# Tuning a minibinder against a DinB family protein

The target is a DinB family protein from Bacteroidota, and the sequence shown may be just one domain of it.

Target sequence: MEIQDIDNFLKYYSRIKGRTKALFEYIPEDKIEWTIKEGKFTIGDIIRHLALTERFMYLENIQLKPSLYTGCGEDFAKGYQNTINLYTELNIASNKIISELDRKSLQQKCETPGGHKITIWKLLRAMVEHEIHHRGVLYTYLALLNIKTPPIFGLSSEEVIQHSKKQ

Starting binder, 68 residues: MSKSEEDRIRKVLPLLIERIKNDEISKFDTSIFVRGFYKRFERLKKRNGVSEDLAKLIEELLELAKKQ

The site on the target combines a loop, K65 to T70, with neighbouring helices. These carry the hydrophobic F56, F76, L86 and L90 and the charged R55, E60 and D75. The binder's first helix lies against the loop, and its second reaches across the helices.

All structures and outcomes here are computed, so every statement about binding is a prediction rather than a measurement. Each step makes one mutation in the binder and compares the result with the running best.

## Helix 2 beside the target's D75

The first step is R40K. The binder's R40 hydrogen-bonds to the backbone of the target's T70 and rests against its F76. Predicted binding is greatly improved. K40 forms a salt bridge with the target's D75, and the binder's R8 now bonds to the T70 backbone. The shorter lysine probably places its positive charge better for the aspartate. R40K is carried forward as the running best.

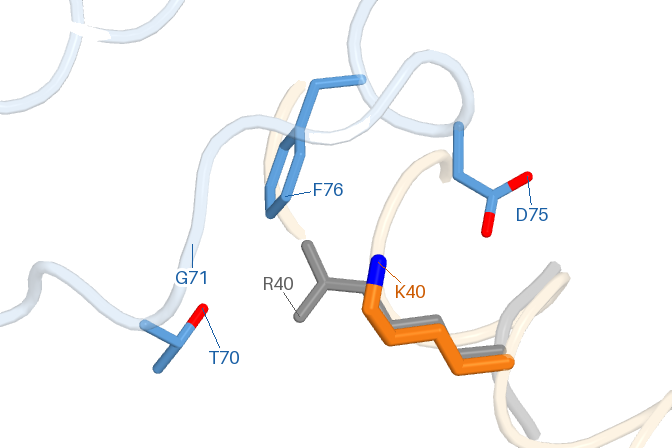
R40K near the target's T70, G71, D75 and F76, with the old side chain gray, the new one orange and target residues blue. The close-ups each come from a single predicted structure, whose polar contacts are dashed; the discussion ignores those that don't recur across predictions.

## The T70 loop and the F76 surface

V12Y replaces a helix 1 valine that sits against the target's L68 and T70. The modelled interface deteriorates sharply. Y12 keeps these neighbours and adds a hydrogen bond to the L68 backbone, but the binder's R8 loses its bond, L15 leaves the target's P66, and I32 leaves the target's L90. The large ring seems to shift the binder, costing more than the new bond supplies.

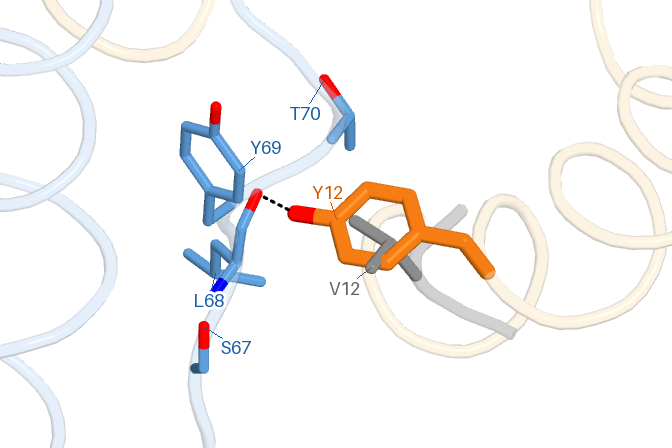
V12Y with the target's S67, L68, Y69 and T70.

G36H adds a side chain on helix 2, where glycine only grazes the target's D75 and F76. This design is much less likely to bind, by the model. H36 presses against both residues, while the binder's F37 loses touch with the target's T70. There may be too little room here for a ring.

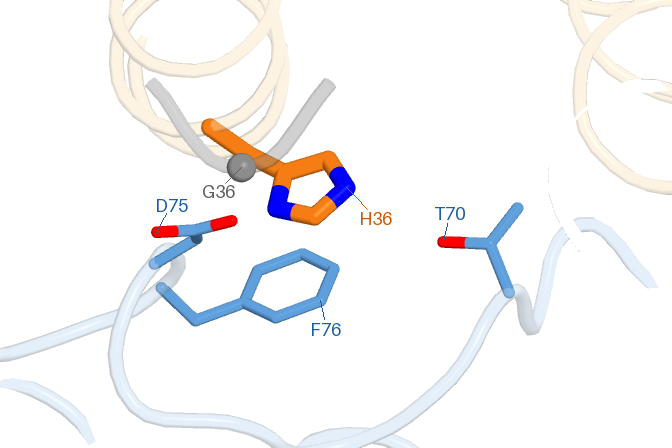
G36H with the target's T70, D75 and F76.

R8M changes the arginine that lies against the target's T70 and bonds to its backbone. The result is a poorer predicted binder. M8 still touches T70, but methionine has no side-chain hydrogen-bond donor, which plausibly explains the decline.

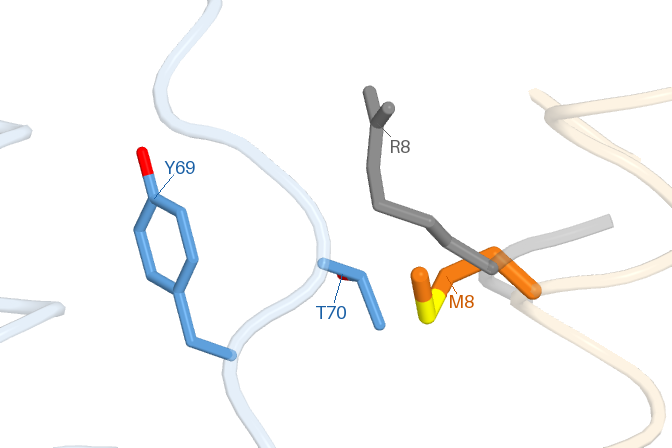
R8M beside the target's Y69 and T70.

## Charges around the target's E60 and K65

The binder's R19 forms a salt bridge with the target's E60 and leans on its K65. With R19E, which reverses the charge, predicted binding is reduced. E19 pairs with K65 but sits close to the like-charged E60. Elsewhere, the binder's K40 loses its salt bridge, R8 moves its bonding to the backbone of the target's S67 and Y69, and L15 meets the target's L68. Repulsion from E60 may be what unsettles the fit.

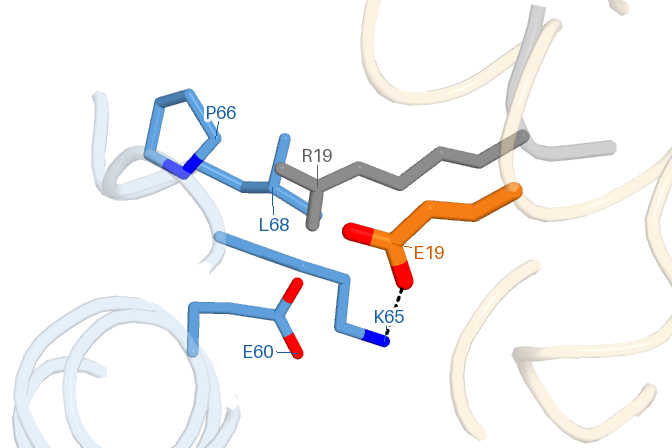
R19E among the target's E60, K65, P66 and L68.

R19A trims the same arginine, with its links to E60 and K65, to a methyl group. The modelled interface deteriorates. A19 makes no lasting contact, R8 loses its hydrogen bond, and the binder's L16 comes away from the target's L68. Alanine is probably too short to support this edge.

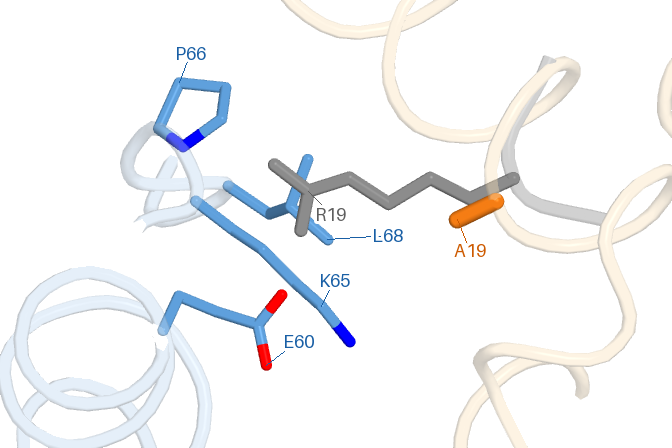
R19A with the target's E60, K65, P66 and L68.

E24V alters a binder loop residue that forms a salt bridge with the target's K65. The model finds this design less likely to bind. V24 hardly reaches the lysine, and a new contact between the binder's L15 and the target's L68 apparently cannot replace the charge pair.

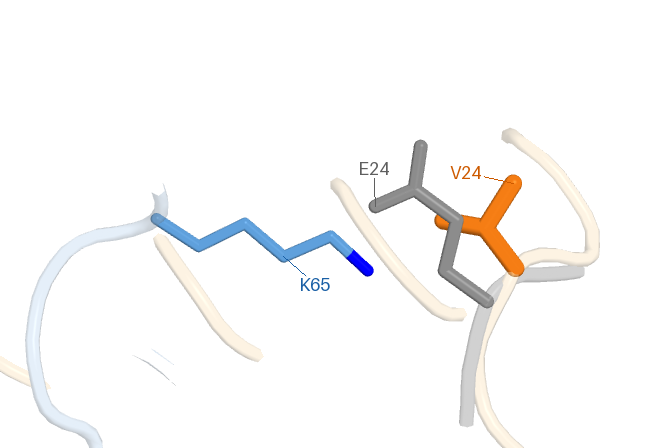
E24V opposite the target's K65.

## Binder positions 36 and 8, near F76 and T70

G36V returns to the glycine that skims the target's D75 and F76. Predicted binding is reduced. V36 contacts both, but the binder loses R8's hydrogen bond and L16's contact with the target's L68. Like histidine, valine gains contact locally and loses it elsewhere, suggesting that glycine lets the helix sit close.

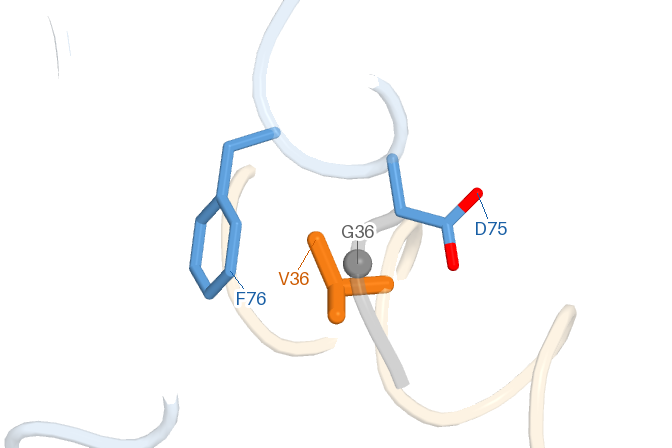
G36V against the target's D75 and F76.

R8V puts a short, branched side chain in place of the arginine bonded to the target's T70 backbone. It gives a poorer predicted binder. V8 touches T70 without a hydrogen bond, as methionine does, so hydrophobic contact alone seems insufficient.

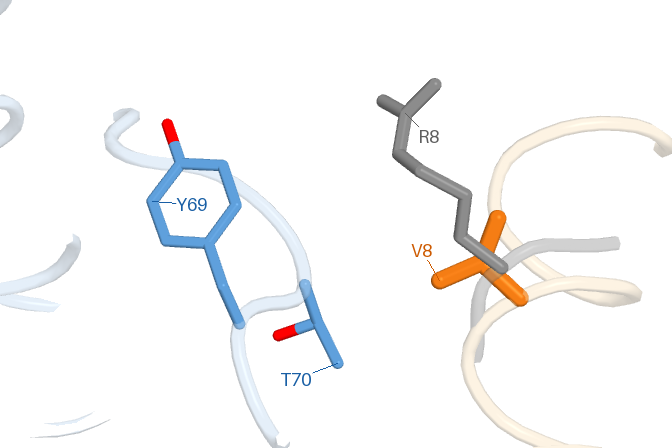
R8V beside the target's Y69 and T70.

R8Y swaps that same T70-bonded arginine for an aromatic residue. Predicted binding is greatly reduced. Y8 lies against T70 and bonds to the backbone of the target's Y69, so the contacts do not explain the size of the drop. Arginine's length, flexibility or charge may matter more than simply having a hydrogen bond.

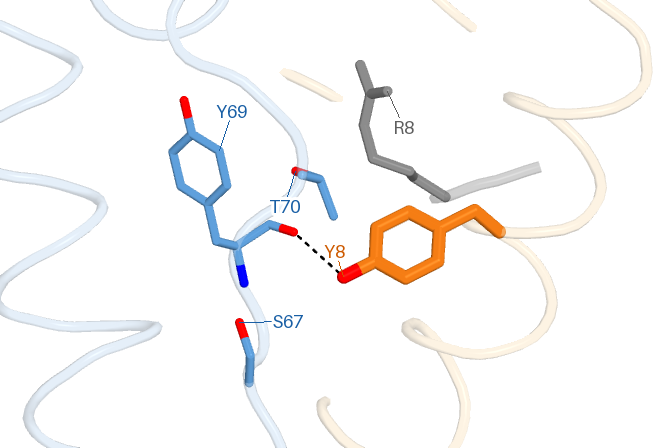
R8Y with the target's S67, Y69 and T70.

## The target's F56 and L90 face

F33W enlarges a helix 2 ring that nestles against the target's F56 and L68. The modelled interface deteriorates markedly. W33 keeps both partners and reaches the target's T70, while the binder's F37 loses contact with T70 and R8 loses its bond there. The bigger ring likely crowds the loop.

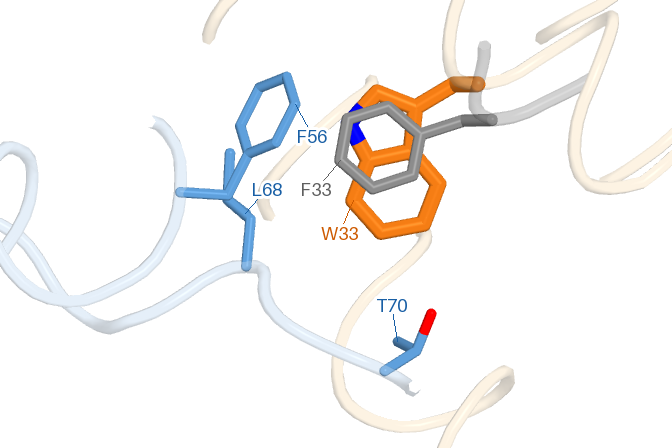
F33W with the target's F56, L68 and T70.

The binder's D29 forms a salt bridge with the target's R55 and touches its F56. D29N keeps the shape but removes the charge, and the design is a far poorer predicted binder. N29 retains only the F56 contact, and the binder also loses R8's hydrogen bond and K40's salt bridge. Because the shape hardly changes, the negative charge is probably what anchors this position.

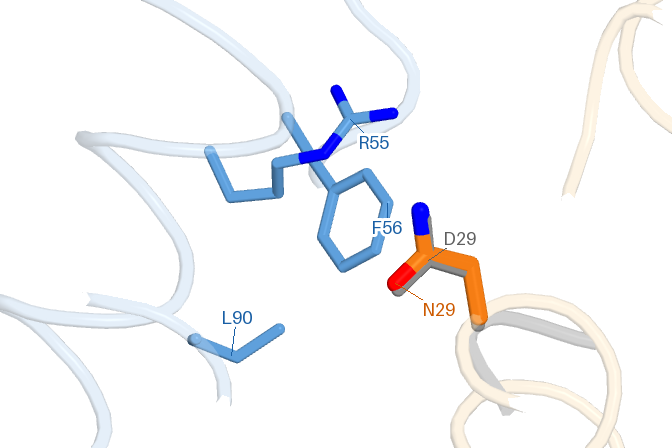
D29N near the target's R55, F56 and L90.

I32W replaces an isoleucine seated among the target's F76, L86 and L90. By the model, this design is far less likely to bind. W32 keeps L86 and L90 but trades F76 for the target's E89, and the binder's F28 loses L90. Tryptophan appears too bulky for the space.

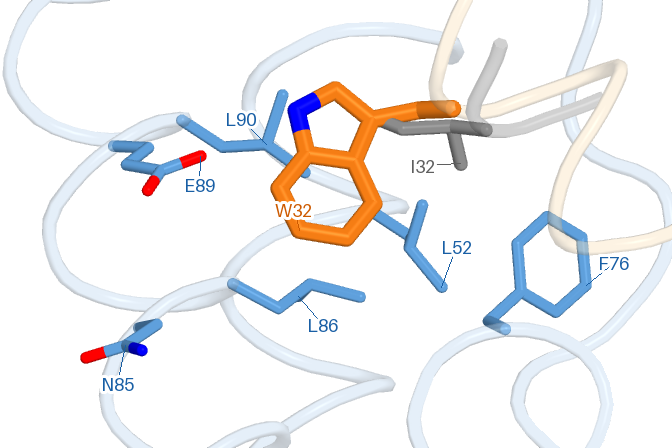
I32W with the target's L52, F76, N85, L86, E89 and L90.

I32V takes a single carbon from the same isoleucine, between F76, L86 and L90. Predicted binding is reduced. V32 still meets F76 and L86 but falls short of L90. Together, the larger and smaller replacements suggest a close fit for isoleucine.

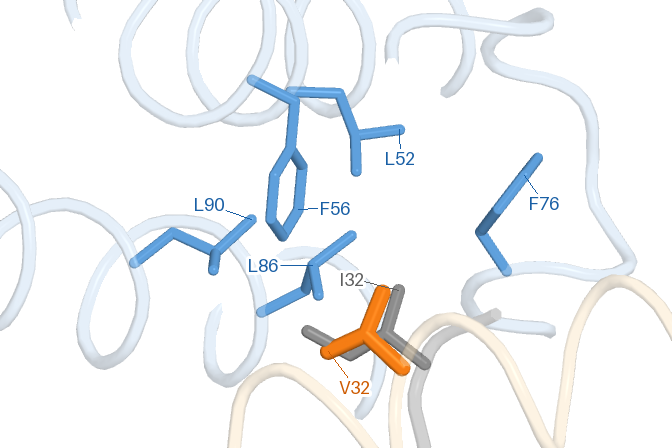
I32V with the target's L52, F56, F76, L86 and L90.

## Around the target's L68

R19Y exchanges the arginine that contacts the target's E60 and K65 for an uncharged ring. Predicted binding is essentially unchanged, and the running best keeps its arginine. Y19 gives up the salt bridge and settles against the target's L68, as does the binder's L15. This packing seems to compensate, so position 19 can apparently contribute through either a favorable charge or a large hydrophobic surface.

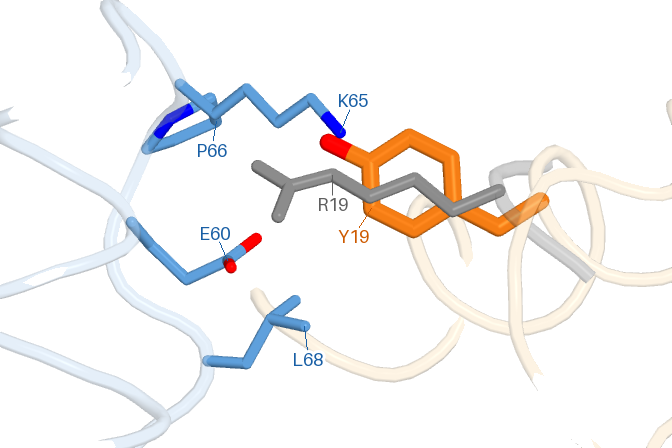
R19Y among the target's E60, K65, P66 and L68.

L16D introduces a charge where the binder's leucine rests on the target's L68. The design is a much poorer predicted binder. The model cannot place it reliably on the target, so no new contacts can be described. Burying a carboxylate against leucine would cost it its surrounding water, which is a likely cause.

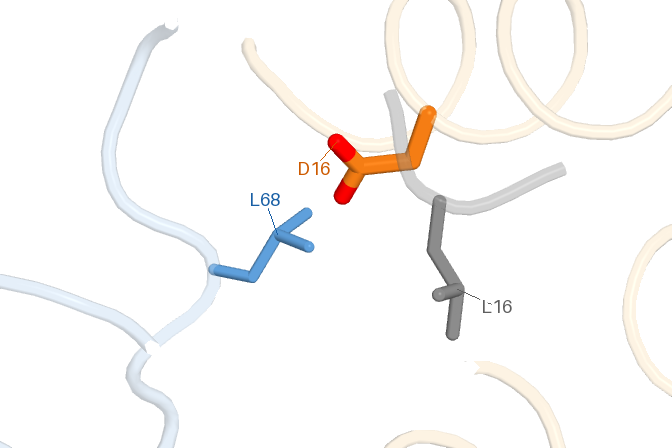
L16D opposite the target's L68.

F33M replaces the ring against the target's F56 and L68 with a flexible hydrophobic chain. The modelled interface improves. M33 keeps both partners and also reaches the target's F76, and the binder's R35 gains hydrogen bonds to the backbone of the target's E74 and D75. The binder's D29 shifts its packing from F56 to the target's L90, while F28 loses L90 and R8 loses its hydrogen bond. Given the tryptophan result, this space probably suits a slimmer, more adaptable side chain. F33M joins the running best.

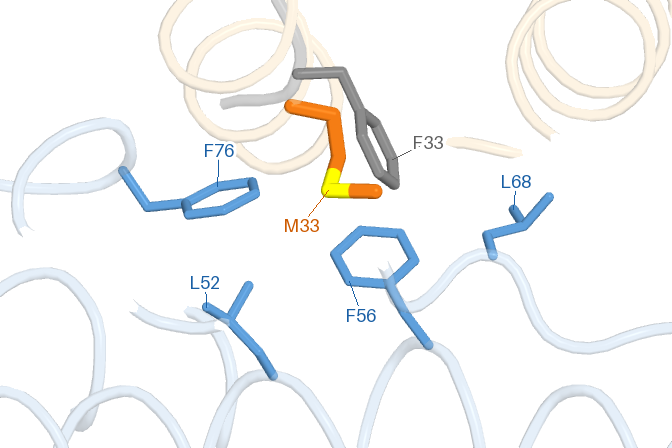
F33M with the target's L52, F56, L68 and F76.

## The resulting interface

The best design overall is F33M/R40K. It is a far better predicted binder than the starting design, and the model is confident of its interface.

Final sequence: MSKSEEDRIRKVLPLLIERIKNDEISKFDTSIMVRGFYKKFERLKKRNGVSEDLAKLIEELLELAKKQ

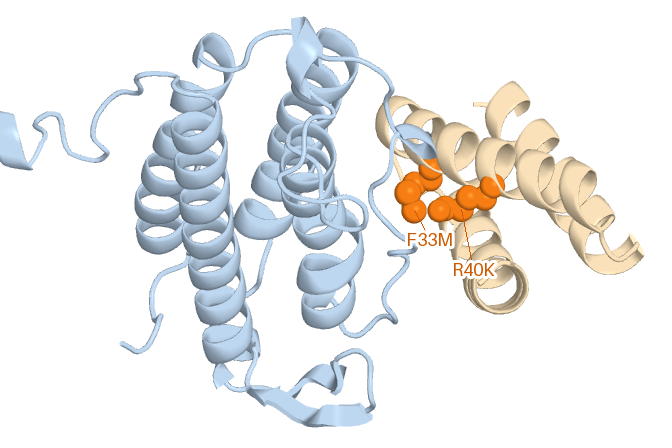
The whole final complex, with the target pale blue, the binder pale orange and the side chains that differ from the start as orange spheres.

## What this target wants from a binder

The predictions favor a hydrophobic centre of carefully matched size. The binder's V12 and L16 cover the target's L68, I32 sits against its F76 and L86, and M33 spans its F56, L68 and F76. Glycine does best of the residues tried at binder position 36.

Around this centre, the model prefers complementary charges: the binder's D29 for the target's R55, E24 for K65, and K40 for D75. Binder position 19 accepts either arginine, pairing with E60, or tyrosine, lying against L68. Position 8 favors arginine over the replacements tried, although its backbone hydrogen bond is absent from the final design and so appears dispensable.

The predictions argue against larger rings at binder positions 8, 12, 32 and 33, added bulk at 36, and shrinking 19 or 32. They also disfavor an acid at 16 or 19 and loss of the negative charge at 24 or 29. A new contact is worth judging by the whole interface, since gains at the mutated residue often come with losses elsewhere.